# Design review: a minibinder against an Actinomycetota adenylate cyclase

The target was an adenylate cyclase from Actinomycetota, possibly a single domain of it.

Target sequence: MPVEIERAFVADRRPDAELLGPGVPLRQGYVASEGEVEVRLRITADDAVLTIKSGGGLTRDEVELAVAPADAEALWPLTQGRRIAKHRHRVPVGERVAEVDVYGDALEGLCRIEVEFDDEGAAAAFEPPAWFGREVTGDDRWRNASLARHGRPDRPGGAASASGGAEPQA

Starting minibinder: GATMRARLIRRILPLLRERLRRREEEEGSSEEIEELMEKLDSIEEEAEEALSSSDSNETLIFLLRRGINVIMLVFRPRRRR

Co-folded model of the target and the binder:
């Protein structure tokens, strides 16, 4: 299927460590991001992948290139000012797996959650747990490429806004 | 090092040429496609020269930036009618 169906959320607070488990640290940076085209470098413990994505939500061209660590080091300086450091946790939610990202560095305090679906009916029927927080599906300001460059849309001016999106609702 | 940066450029070029060939098959030839192909040829020639000589890191970073700019143009969604 050429279409990925995904709902995204921003949690009010970090979930309990017992729920999350250890997670996988990763760094990613955007070598270029303009309009509907992005070039992303993602680095994990043993792997680096350069990803080119193009297109709007319904049809996407995607090219992935595994890169050696030295090549990743050559590209990484080009991502200055457009980087994300996070831990990715895969958390069972019913019969699905939620990807729960806990951000660091300039995005410290952000917890973003994604759930992927086979079809739109399943997506519409999904009732997110309360700890998922506010749904941001389809809001480009909450995509990683935008977060890397502009920070959180609820915190204008860089480091913080007066009422961050991470504020608990409980 | 510098040699590995040049090798990365060489790995990306075939992907870009294939993408442009696909556009040419779908849209027909155009001046934009021809200009992008010429830019790819120039980048390839400079990368080959950098691999055969001990060129500076600045030269190879410049080549990477040019390659990235071409990627952005090659993968840009075409204008709809």
């Amino acid at each position: 299927m050429p279409v990925e169906i995904e709902r995204a959320f921003v949690a009010d607070r970090r979930p309990d460590a017992e729920l999350l488990g250890p997670g996988v640290p990763l760094r990613q940076g955007y070598v270029a991001s303009e309009g509907e085209v992005e070039v992303r470098l993602r680095i994990t413990a043993d792997d680096a992948v350069l990803t080119i994505k193009s297109g709007g939500g319904l049809t996407r061209d995607e090219v992935e290139l595994a890169v050696a660590p030295a090549d990743a080091e050559a590209l990484w300086p080009l991502t200055q000012g457009r980087r994300i450091a996070k831990h990715r946790h895969r958390v069972p939610v019913g019969e699905r797996v939620a990807e729960v990202d806990v951000y660091g560095d300039a995005l410290e305090g952000l917890c973003r959650i994604e759930v992927e679906f086979d079809d739109e009916g399943a997506a519409a029927a999904f009732e997110p747990p309360a700890w998922f927080g506010r749904e941001v599906t389809g809001d480009d300001r909450w995509r990683n490429a935008s977060l890397a460059r502009h920070g959180r849309p609820d915190r204008p001016g860089g480091a913080a806004s007066a009422s961050g999106g991470a504020e608990p609702q409980a | 090092g510098a040699t590995m940066r040049a090798r990365l450029i060489r790995r990306i070029l075939p992907l870009l040429r294939e993408r442009l060939r696909r556009r040419e098959e779908e849209e027909g030839s155009s001046e934009e496609i021809e200009e992008l192909m010429e830019k790819l040829d120039s980048i390839e020639e400079e990368a080959e020269e950098a691999l055969s000589s001990s060129d500076s890191n600045e030269t190879l970073i410049f080549l990477l930036r040019r390659g990235i700019n071409v990627i952005m143009l090659v993968f840009r969604p075409r204008r709809r009618r």

All structures and outcomes were computed rather than measured, each effect coming from a comparison of predicted interfaces.

## Helix 1 and the target's D61–L75 stretch

The first candidate, L8A+L15R, was expected to be a weaker binder than the starting design, which served as the reference. In binder helix 1, L8 had rested against target D71 and L75, while L15 had grazed target V63 and L65. The candidate could not be placed reliably, so its contacts were unknown. Alanine may have left a gap, or arginine may have brought a charge too near nonpolar side chains.

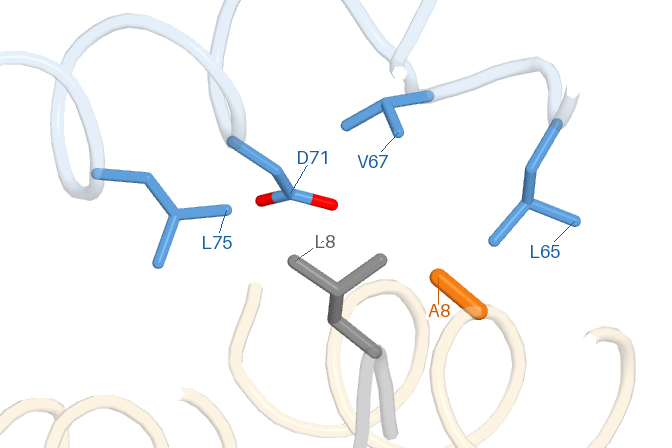
Binder swap L8A, with the old side chain in gray, the new one in orange, and target L65, V67, D71 and L75 in blue. Only one of the repeated predictions is pictured each time, with dashes for its possible hydrogen bonds; some don't hold up in repeat predictions, and the text doesn't count them.

With R5W+R11L, the prediction was a much weaker binder. Binder R5 had lain against target A74, and binder R11 had covered target L65 while hydrogen bonding to the backbone of target A66. No dependable pose emerged. A leucine side chain cannot make that bond, though the bulk of tryptophan could also have contributed.

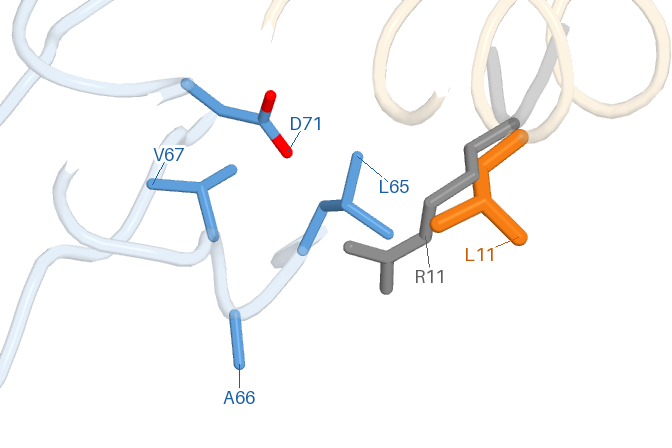
Binder swap R11L, overlaid on the reference pose, with target L65, A66, V67 and D71.

R11H+R19S was also expected to bind much more weakly. It replaced both the binder's hydrogen bond donor to target A66 and R19, which had formed a salt bridge with target D61. The new contacts were uncertain, but histidine is shorter than arginine and serine is uncharged, so both polar links were plausibly lost.

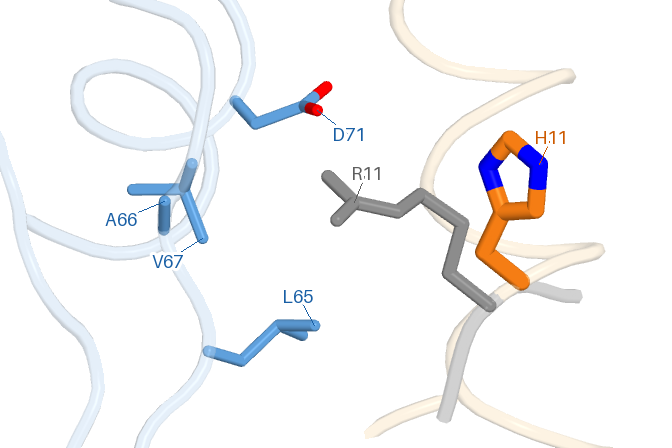
Binder swap R11H, laid onto the reference pose, beside target L65, A66, V67 and D71.

## Helix 3, its trailing loop and the arginines of helix 1

R22K+R76H gave a weaker predicted binder. Binder R22 had made no steady contact, and R76, in the binder's loop after helix 3, had only brushed target V37. These sparse contacts did not explain the result, and the candidate had no reliable pose.

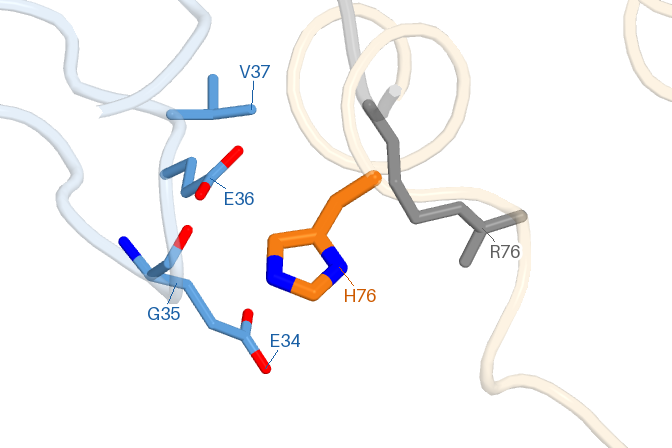
Binder swap R76H near target E34, G35, E36 and V37.

A much weaker binder was expected from R65M+M72R. In binder helix 3, R65 had leaned on target L78, and M72 had stretched across target A32, S33, E34 and V37. The modelling did not settle on a placement. Arginine may have fitted poorly where flexible, uncharged methionine had lain, but its effect could not be separated from that of R65M.

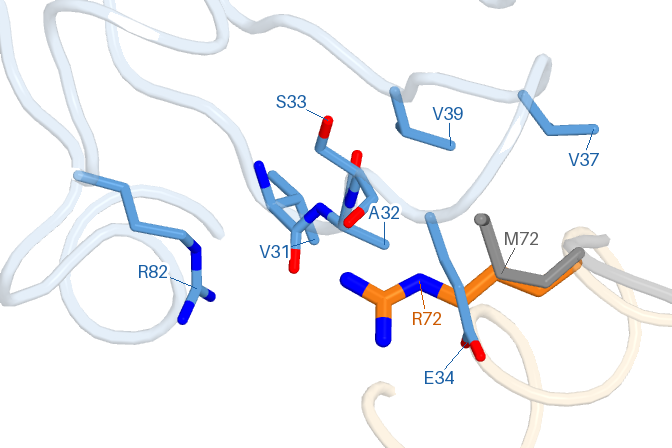
Binder swap M72R, superimposed on the reference pose, with target residues including A32, S33, E34 and V37.

R5I+R76Y was likewise predicted to bind much more weakly. The original binder arginines had touched target A74 and, faintly, target V37, and their replacements could not be located with confidence. Losing positive charge near acidic target residues such as E34, E36 and D71 was one possible cause, although neither arginine had formed a salt bridge.

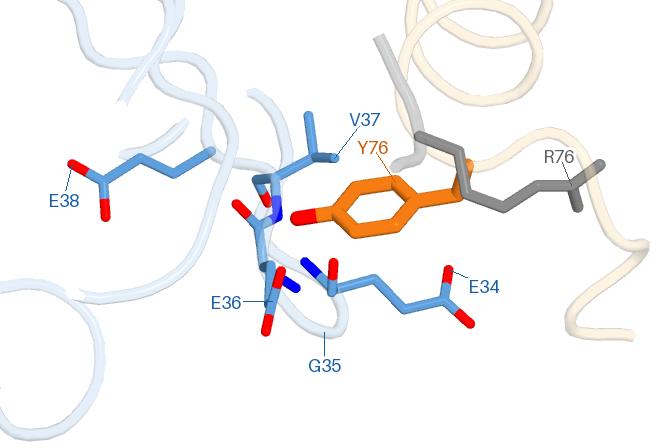
Binder swap R76Y, overlaid on the reference pose, with target E34 through E38.

The chemically conservative R11K+I71V was expected to be a weaker binder. Binder R11 had bonded to the target A66 backbone, and binder I71 had met target I52. Without a trustworthy pose, only chemistry offered a reason: lysine keeps arginine's charge but not its hydrogen bonding geometry, and valine has less reach than isoleucine.

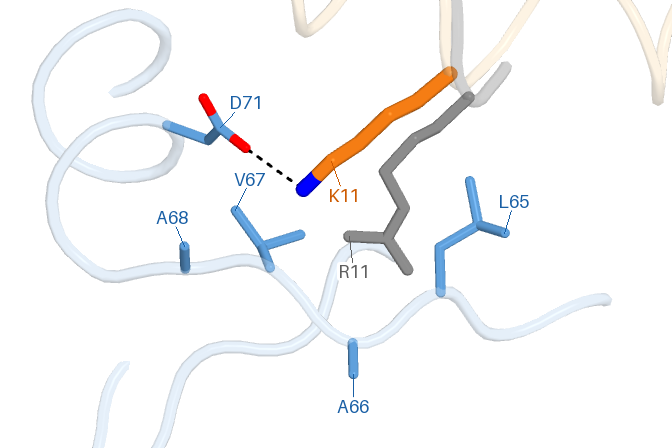
Binder swap R11K with target L65, A66, V67, A68 and D71.

For R11M+M72I, predicted binding was again weaker, and the placement was uncertain. Methionine at binder position 11 could in principle cover target L65, but could not donate the hydrogen bond to target A66. At binder position 72, branched isoleucine may have followed the target's A32–E34 stretch less closely than methionine had.

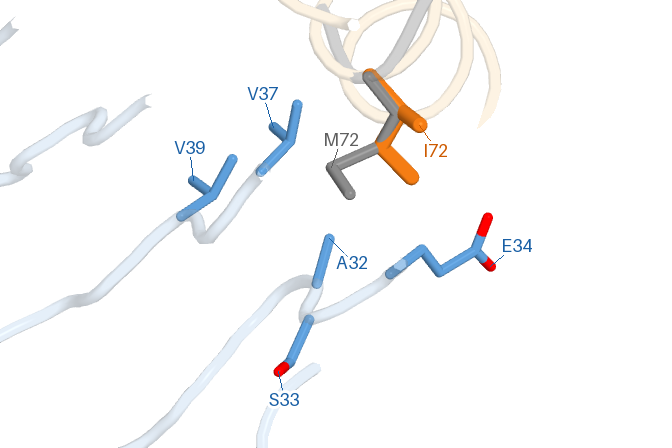
Binder swap M72I with target A32, S33, E34, V37 and V39.

L64Y+R76E was expected to make a much weaker binder. Binder L64 had sat against target A74, and binder R76 at the edge of target V37. No convincing complex was modelled. Glutamate may have been repelled by target E34 and E36, and tyrosine's hydroxyl may have suited the nonpolar face of the target helix poorly.

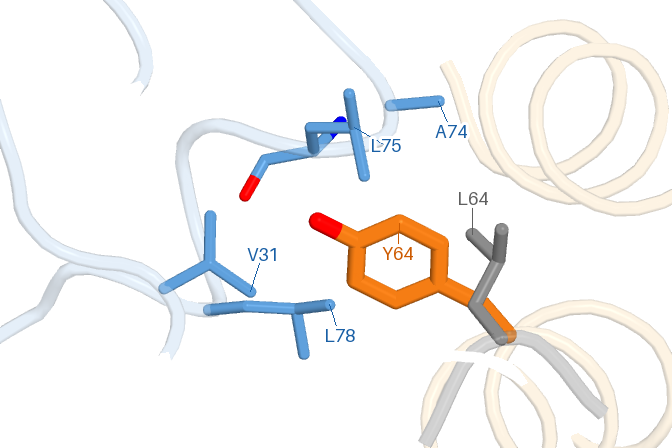
Binder swap L64Y, laid onto the reference pose, with target V31, A74, L75 and L78.

R19K+P77T came out as a weaker predicted binder, leaving the starting design as the reference. Binder R19 had paired with target D61, and binder P77 had rested on target E36. The new contacts were unresolved. Lysine might have made a poorer salt bridge, or threonine might have loosened a loop that proline had stiffened.

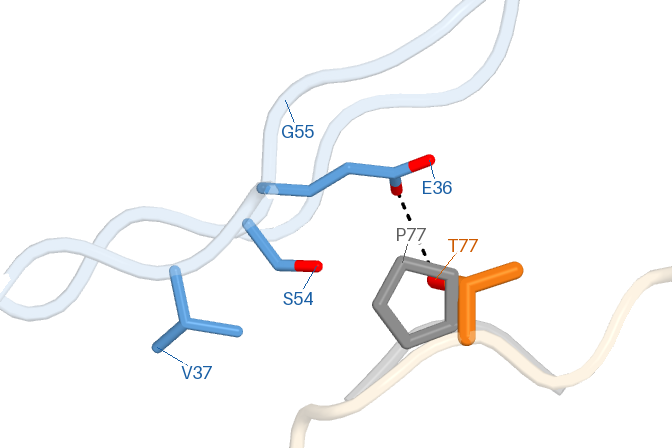
Binder swap P77T with target E36, V37, S54 and G55.

## Around target L75, L78 and I52

R5L+L64F was expected to be a stronger binder and became the reference, with both swaps carried forward. Both binder positions had previously touched target A74. Now L5 reached target L75, and F64 lay against target L75 and L78. Elsewhere, binder L15 and R22 gained contact with target V63 and M1 respectively, while binder L8 lost target D71. The target's leucines offer more nonpolar surface than its alanine, so covering them with leucine and an aromatic ring probably helped, though neither swap was tested alone.

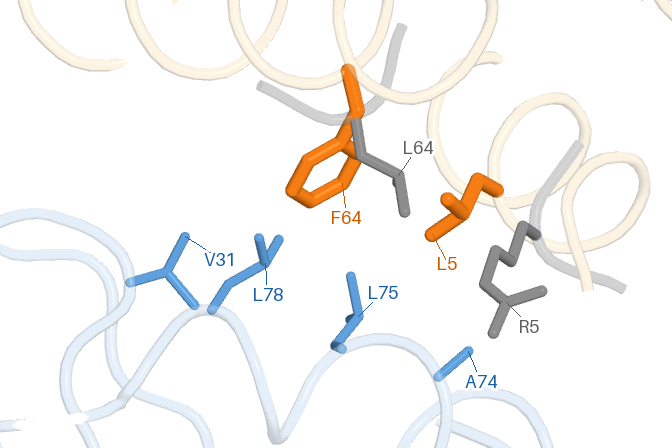
Binder swaps R5L+L64F with target V31, A74, L75 and L78.

Against this reference, R22E+F64Y was predicted to bind more weakly. Binder Y64 kept the ring's contacts with target L75 and L78, whereas binder E22 only skimmed target M1, where arginine had packed. The cost could have come from that loosened contact, from the charge reversal, or from placing a hydroxyl beside leucines.

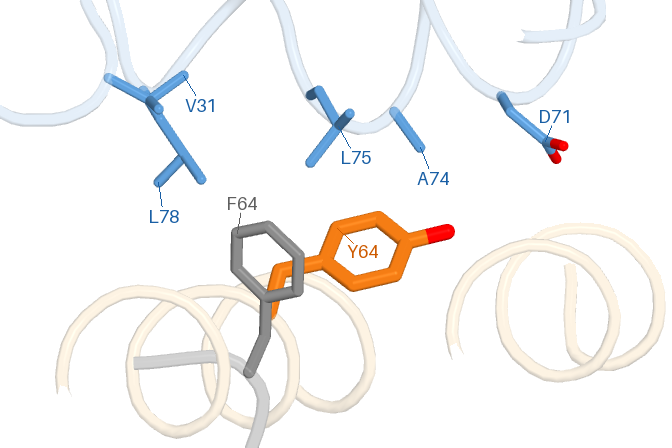
Binder swap F64Y with target V31, D71, A74, L75 and L78.

A weaker binder was also expected from M4N+F64A. Binder M4 had lain on target A70, but N4 made only glancing contact with target A70 and D71. Binder A64 lost target L75 and scarcely reached target L78. Both swaps removed nonpolar bulk, which probably left the target helix less well covered.

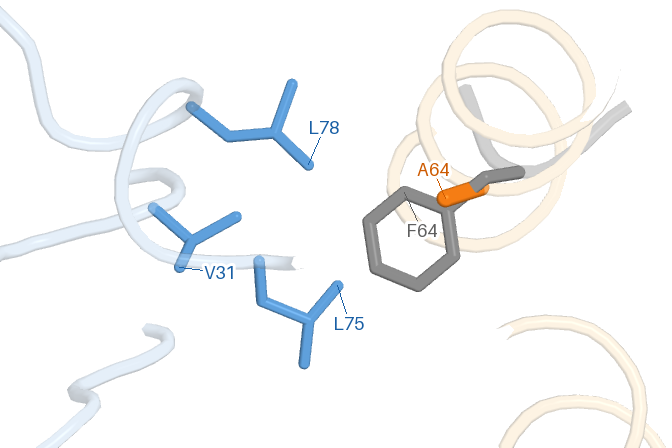
Binder swap F64A with target V31, L75 and L78.

L5V+I71L lowered the expected binding strength too. Binder L5 had met target L75 and binder I71 had met target I52, while the candidate had no dependable placement. Both replacements were still hydrophobic, which suggested that length or branching mattered at one or both sites.

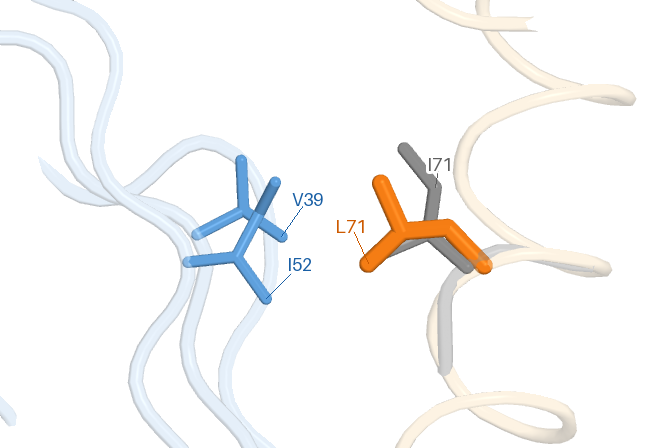
Binder swap I71L with target V39 and I52.

## The middle of helix 1

L13I+P14N was expected to be a much stronger binder, and it became the reference, adding both swaps to R5L+L64F. Neither position made steady contact with the target before or after. Elsewhere, binder L5 gained target D71 and binder I61 gained target L78, while binder I12 lost target L65 and binder R22 lost target M1.

Direct contacts therefore did not explain the gain. Proline lacks the backbone amide hydrogen used in helical hydrogen bonds, so replacing it may have let helix 1 form and seat more regularly. A contribution from L13I could not be excluded.

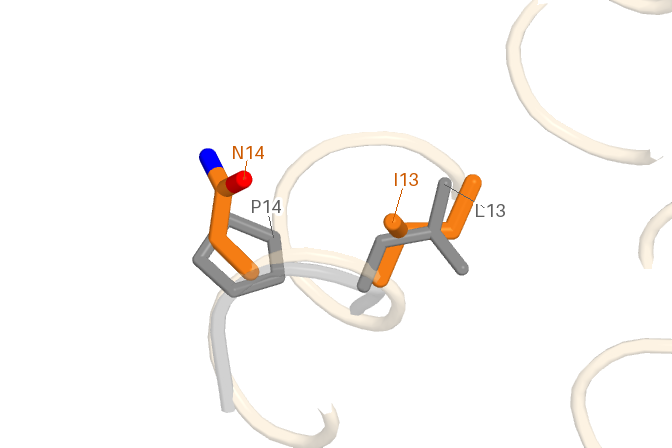
Binder swaps L13I+P14N, with no target residue close enough to be drawn.

## The target strands bearing I52 and V63

R65F+F75M was predicted to be a much weaker binder than the new reference. Binder R65 had touched target L78. Binder F75 had nestled among target V37, I52, S54 and V63, with its backbone hydrogen bonded to that serine. The candidate could not be positioned reliably. Methionine may have filled this site less fully than a flat ring, though R65F could have shared the blame.

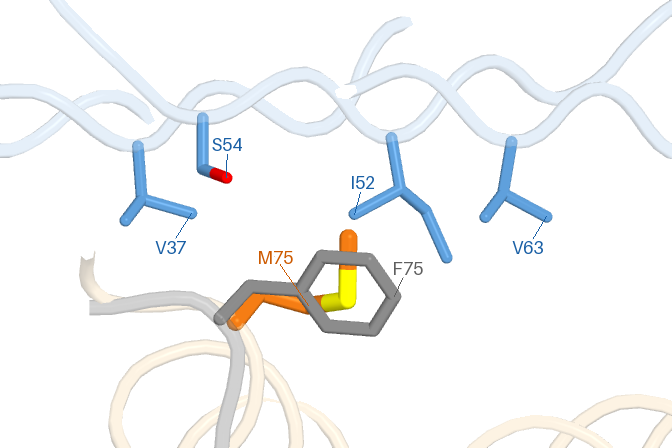
Binder swap F75M with target V37, I52, S54 and V63.

Much weaker binding was also expected of R11I+L15V. Binder I11 packed against target L65 but lacked arginine's hydrogen bond to the target A66 backbone. Binder V15 only grazed target V63 and L65, whereas leucine had sat firmly on that valine. The new nonpolar contact apparently did not offset the lost bond and shorter reach.

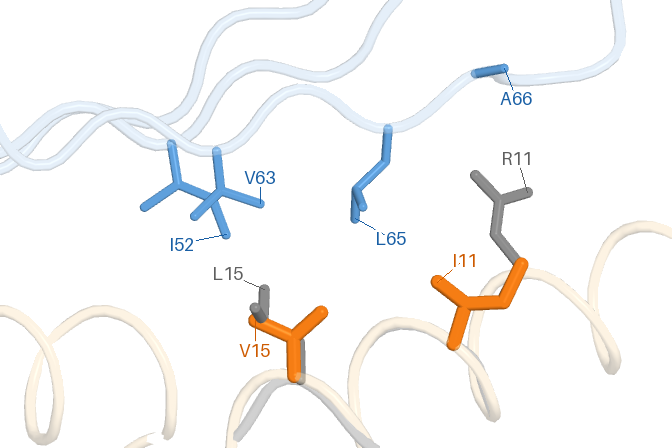
Binder swaps R11I+L15V with target I52, V63, L65 and A66.

R11M+F75M yielded a much weaker predicted binder. Binder M11 also traded the bond to target A66 for contact with target L65. Binder M75 kept target V37, I52 and the backbone hydrogen bond to target S54, but no longer packed against target S54 or V63. Binder L8 gained target L65, and binder L5 lost target D71. The missing arginine bond and the less completely filled site were both plausible causes.

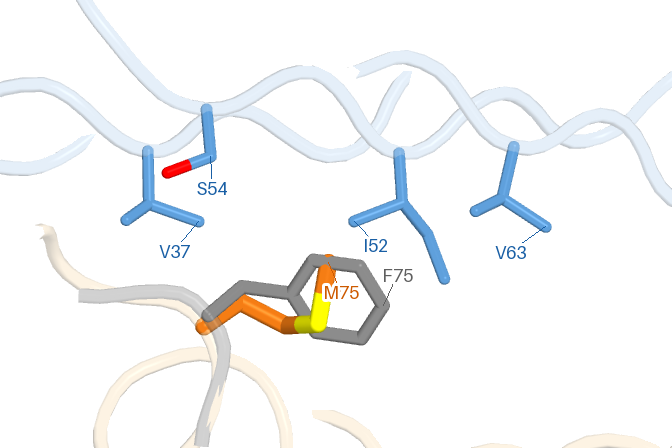
Binder swap F75M among target V37, I52, S54 and V63.

## The whole interface

The best design overall carried R5L+L13I+P14N+L64F. Its interface was modelled with confidence, and it was expected to be a much stronger binder than the start.

Final sequence: GATMLARLIRRIINLLRERLRRREEEEGSSEEIEELMEKLDSIEEEAEEALSSSDSNETLIFLFRRGINVIMLVFRPRRRR

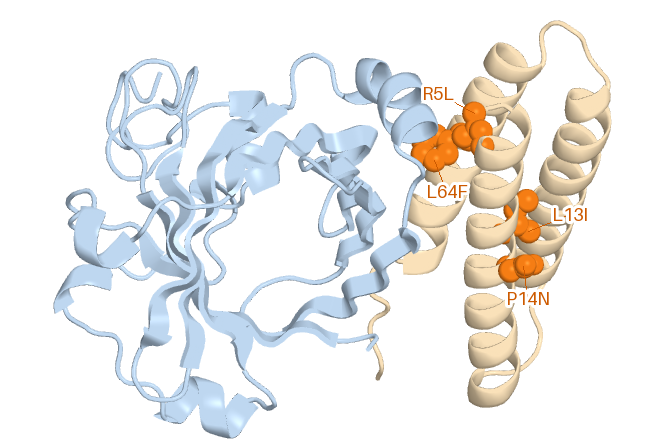
The whole final complex, with the target in pale blue, the binder in pale orange and the side chains that differ from the start as orange spheres.

Because swaps came in pairs, preferences at single positions were inferences. Against the target helix, the predictions favored nonpolar bulk: binder L5 on target L75, and binder F64 on target L50, L75 and L78, with binder I61 and R65 alongside. Nearby, binder M4 and L8 covered target loop residues A68 and V67.

Across the target strands, they favored keeping the shapes of binder L15, I71, M72 and F75, while the untested binder I68 covered target V31 and V39. The polar links were best served by arginines, with binder R11 bonding to the target A66 backbone and binder R19 pairing with target D61. The favored design also kept binder R76 and P77 beside the target's acidic E34–E36 stretch, and had no proline in the middle of helix 1.

On the binder, the predictions argued against replacing R11, even with lysine, against shortening the side chains at positions 5, 8 and 15, and against tyrosine or alanine at 64, arginine or isoleucine at 72, and methionine at 75.